Target, the twitching motility protein PilT from Actinomycetota: MSGVTYDTGALLAAERDDRALWVRHRSLLEAGHLPVVPAPVVAQAWRGGGPRQASLARLLRGCRVEPLDERRARAVGALIAASGHDDVVDVAVVEGAARRRDLVWTSDPRDLGRVAAAADGDVSIEVV

Starting minibinder, 65 residues: DDEELDGESEFFEKAMEIFKKRGLSEEEGWELLLEFADFLMENHPLDLFITRSEAISAIEEFLNQ

The target site is mostly helical, with arginines R19, R26, R58 and R61 among the nonpolar W22, V23, L29, P51 and A54. The binder meets it with two helices and the loop that follows them. All structures and changes in binding here are computational predictions, untested by experiment. Each design edits the best sequence so far, called the parent sequence.

What happens with binder edits E to N at position 8, D to E at position 38 and P to G at position 45?

Prediction: The design is far less likely to bind, by the model, and has no reliable placement. Neutral asparagine cannot reproduce E8's salt bridge to target R58, and glycine may loosen the loop, but the effects cannot be separated.

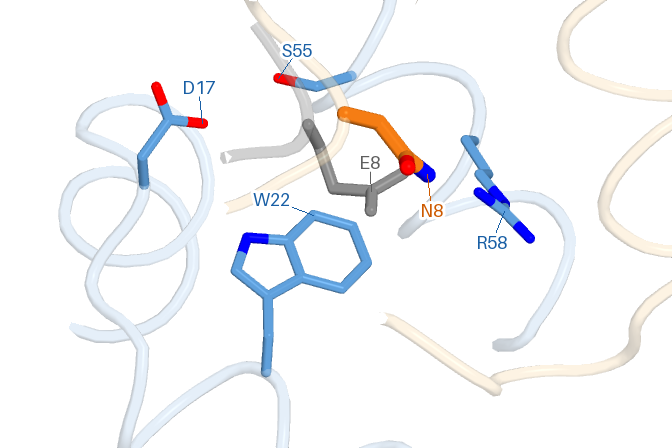
E to N at position 8 is overlaid on the parent pose (old side chain gray, new orange), with target D17, W22, S55 and R58 in blue. The close-ups each come from a single predicted structure, whose polar contacts are dashed; the text counts only contacts that most of the models share.

How do F to Q at position 11, P to F at position 45 and F to D at position 49 fare?

Prediction: The model finds binding much less likely and the pose uncertain. Binder F11 and P45 only graze the target, whereas F49 rests against target R19, W22 and V23, so losing that ring is a plausible cause.

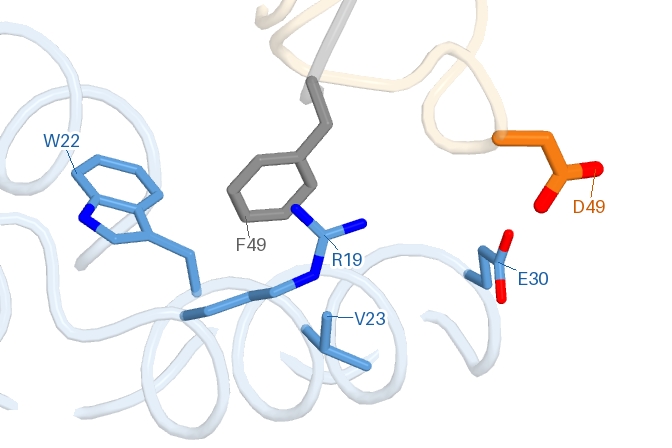
F to D at position 49 is overlaid near target R19, W22 and V23.

What does L to F at position 48 do?

Prediction: Binding becomes far more likely, by the model. This loop residue keeps leucine's contacts with target W22 and R26 and adds L29 and R58. The broader ring probably bridges the target helices better, outweighing packing lost by binder M16 and W30. F48 enters the parent sequence.

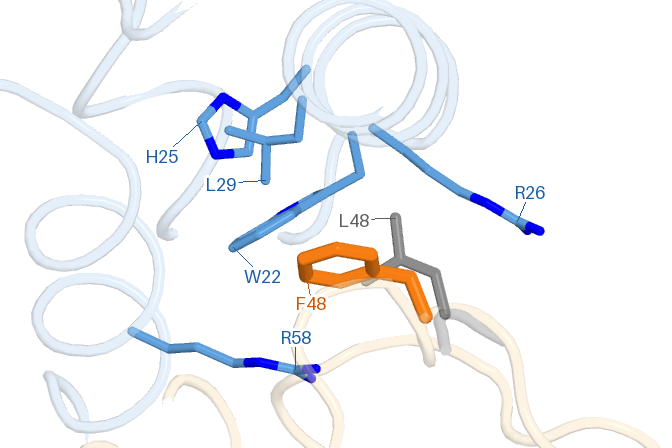
L to F at position 48 appears among target W22, R26, L29 and R58.

What follows from A to Y at position 37, D to A at position 47 and F to Y at position 48?

Prediction: The modelled chance of binding falls sharply, and no dependable complex forms. All the replaced residues touch target R58, so crowding there is possible, though no single edit can be blamed.

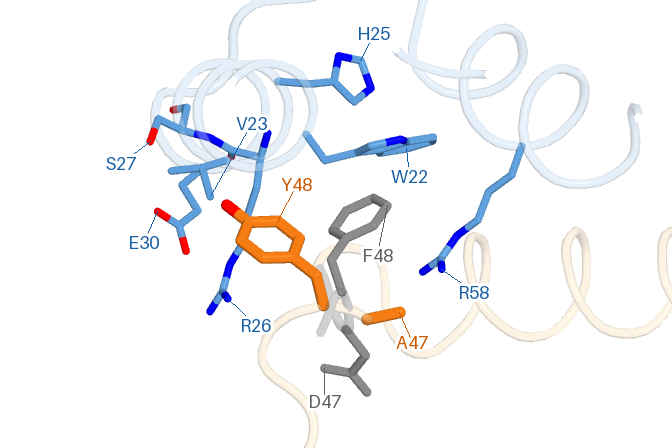
F to Y at position 48 and D to A at position 47 are overlaid near target W22, R26 and R58.

Does E to D at position 8 matter?

Prediction: This design is much less likely to bind, by the model. In the first helix, D8 keeps the salt bridge to target R58 and touches S55, but loses the W22 packing and the backbone hydrogen bond to D17. Binder L33 also leaves target P51. Charge alone appears insufficient without glutamate's reach.

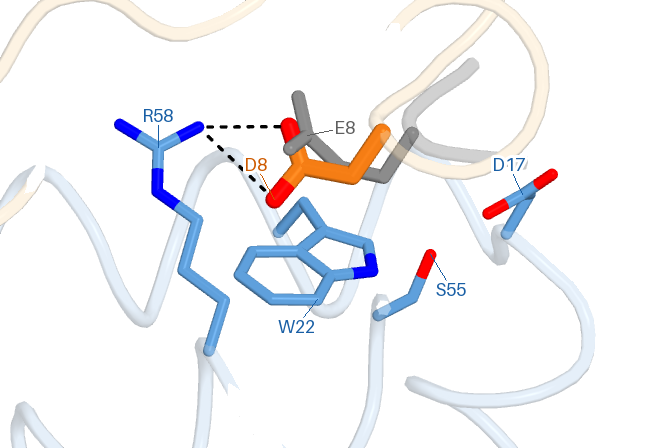
E to D at position 8 appears beside target D17, W22, S55 and R58.

What about F to Y at position 12?

Prediction: The model makes binding far less likely and cannot settle on a pose. F12 lies against target A54, S55 and R58, where an added hydroxyl may be costly to bury.

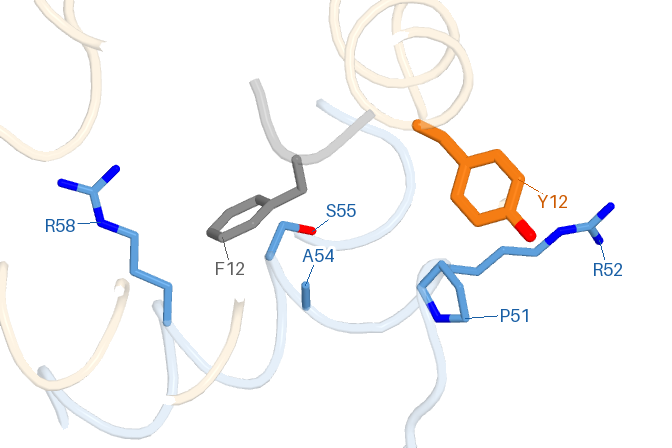
F to Y at position 12 is overlaid near target A54, S55 and R58.

How does F to E at position 11 fare?

Prediction: Binding is computed to be much less likely, with no trustworthy placement. F11 only brushes target R58, so its contacts do not explain the drop.

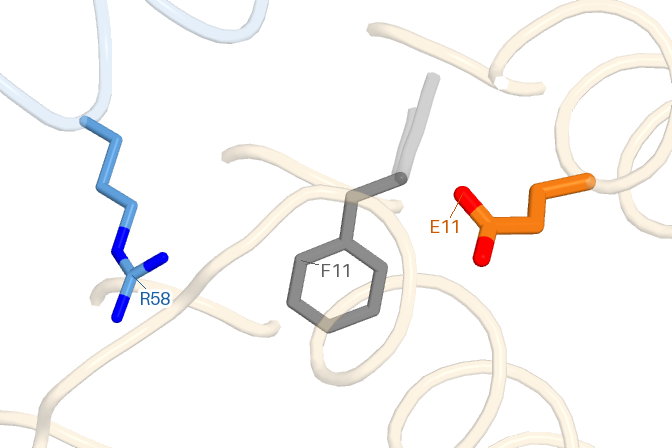
F to E at position 11 is overlaid near target R58.

What comes of E to W at position 8?

Prediction: By the model, the design is far less likely to bind, and its pose is unresolved. Tryptophan adds bulk and removes the charge that pairs with target R58; either could matter.

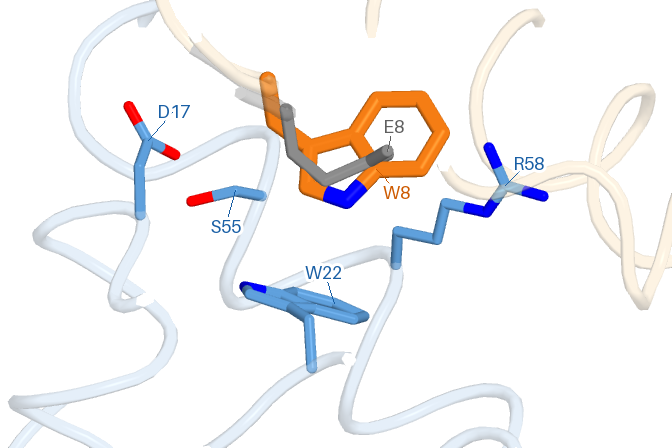
E to W at position 8 appears with target D17, W22, S55 and R58.

What if A to Y at position 37 joins D to Y at position 38 and H to E at position 44?

Prediction: Binding is much less likely in the model, which finds no firm arrangement. Tyrosine cannot replace D38's salt bridge to target R61, and neighboring rings may crowd the second helix's contact face.

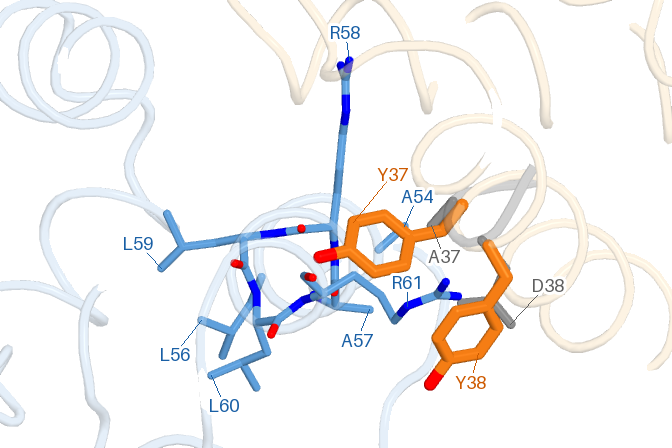
A to Y at position 37 and D to Y at position 38 are overlaid near target A57, R58 and R61.

What is the effect of F to V at position 49?

Prediction: The computed likelihood of binding drops steeply, leaving no credible pose. Valine is nonpolar but probably too short to cover target R19, W22 and V23.

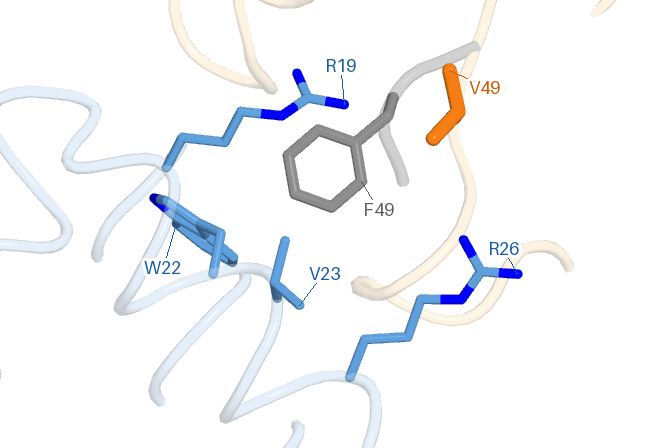
F to V at position 49 is overlaid near target R19, W22 and V23.

And H to Y at position 44?

Prediction: The model rates binding far less likely and cannot place the binder reliably. In the starting complex, this loop histidine has a backbone hydrogen bond with target R58, which alone does not explain the side chain's importance.

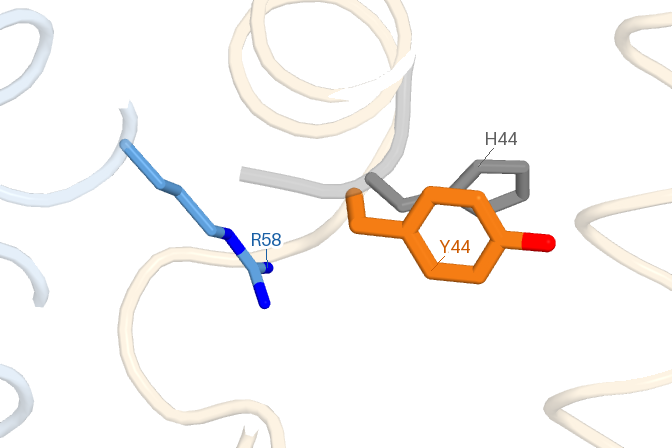
H to Y at position 44 is overlaid near target R58.

How do F to Y at position 12, M to Q at position 41 and D to Q at position 47 combine?

Prediction: The design is less likely to bind, by the model. Y12 keeps target A54 and S55 but loses R58, and position 47 loses its backbone hydrogen bond to that arginine. Q41 retains methionine's contacts, adding target G62 and a hydrogen bond to R58, apparently without compensating.

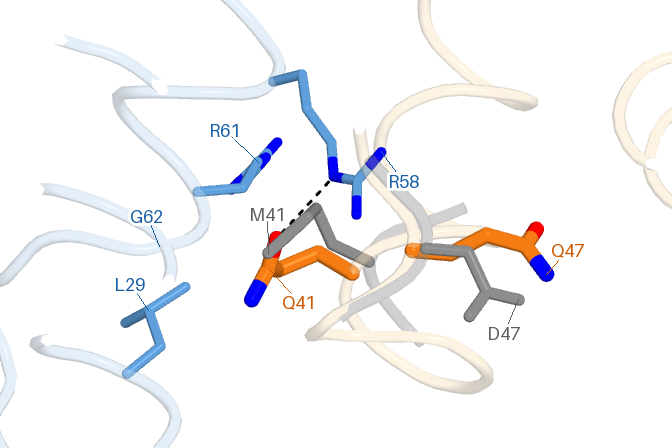
M to Q at position 41 and D to Q at position 47 appear with target R58, R61 and G62.

What happens with G to Q at position 7, A to M at position 37 and L to Q at position 40?

Prediction: Modelled binding becomes much less likely, with no convincing complex. G7 lightly touches target D17, while A37 and L40 sit against R58. A polar residue at position 40 may weaken that packing, but the edits are not isolated.

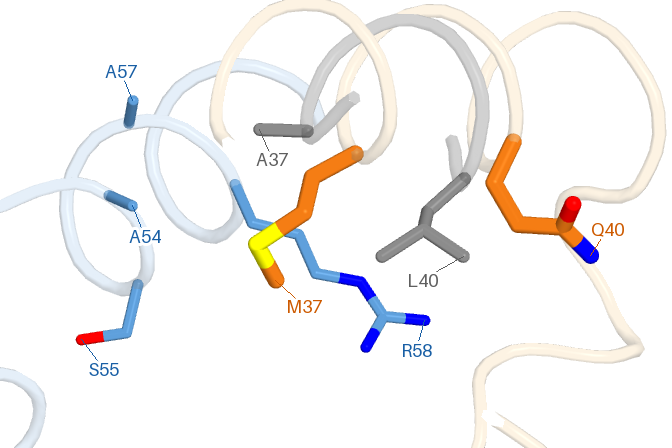
A to M at position 37 and L to Q at position 40 are overlaid near target A57 and R58.

What does F to W at position 49 do?

Prediction: The model judges binding far less likely. Tryptophan still meets target R19 and W22 but loses V23, and binder E42 loses a salt bridge to target R61. The larger ring seems a poorer fit.

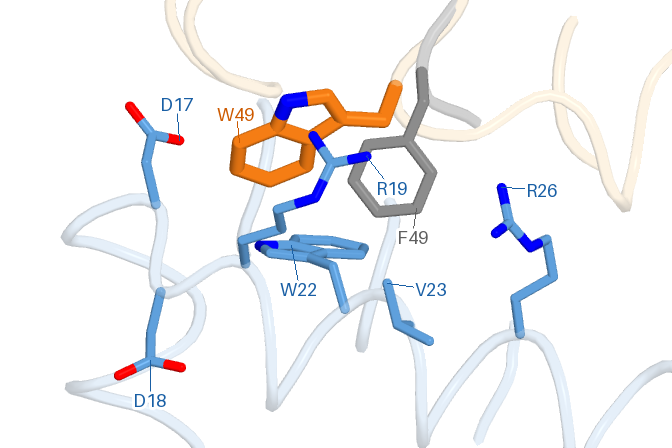
F to W at position 49 appears beside target R19, W22 and V23.

And F to R at position 49?

Prediction: This design is also much less likely to bind, by the model, and its placement is uncertain. A positive charge probably suits neither target W22 and V23 nor nearby R19.

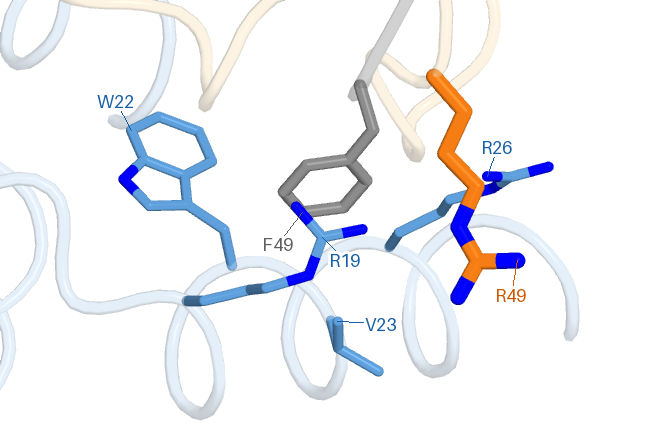
F to R at position 49 is overlaid near target R19, W22 and V23.

What follows from A to L at position 37, M to Q at position 41 and D to Q at position 47?

Prediction: Binding is more likely, by the model. L37 extends alanine's contact with target R58 to A57 and R61. Q41 packs only against R61, and Q47 preserves the backbone hydrogen bond to R58. Elsewhere, binder S9 gains hydrogen bonding to target S55 and M16 regains target P51, while binder L33 and D38 lose packing. Leucine may fill spare room, but the gain belongs to the combination, and all three edits are kept.

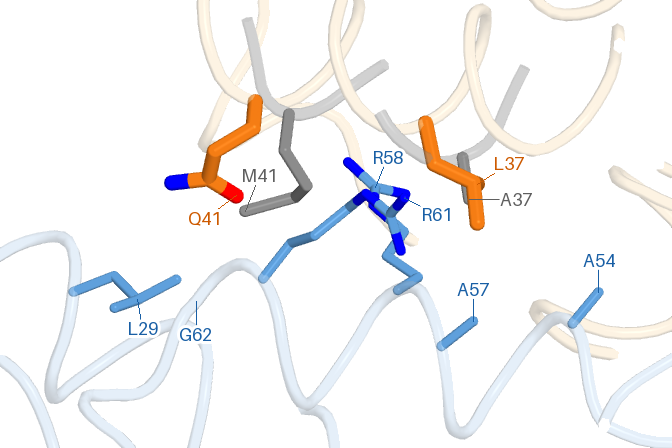
A to L at position 37 and M to Q at position 41 appear with target A57, R58 and R61.

The best design, carrying L37, Q41, Q47 and F48, is predicted to be far more likely to bind than the start: DDEELDGESEFFEKAMEIFKKRGLSEEEGWELLLEFLDFLQENHPLQFFITRSEAISAIEEFLNQ

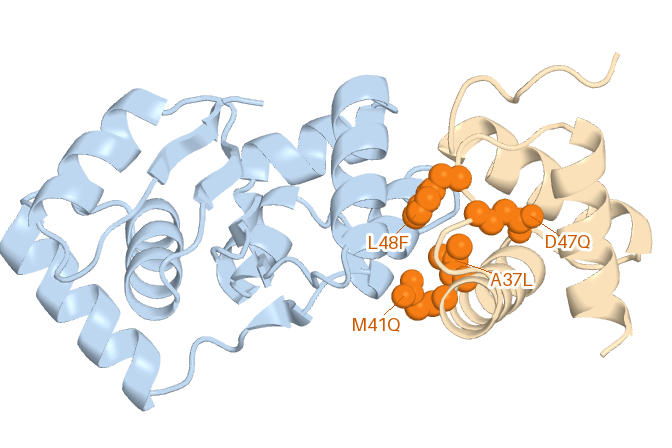
The final complex shows the target in pale blue, the binder in pale orange and the changed side chains as orange spheres.

The predictions favor phenylalanine at binder positions 48 and 49, covering the patch around target W22, and at position 12, against target A54, S55 and R58. Acidic binder residues E4, E8 and D38 pair with target R19, R58 and R61 respectively, with glutamate's length preferred at position 8. Binder S9 supplies hydrogen bonds, M16 and W30 cover the target loop around P51, and L37 is favored together with Q41 and Q47.

The predictions argue against tyrosine at binder position 12, aspartate or tryptophan at position 8, and smaller, larger or charged replacements for F49. They also favor keeping binder F11 and H44, although their contacts do not show why.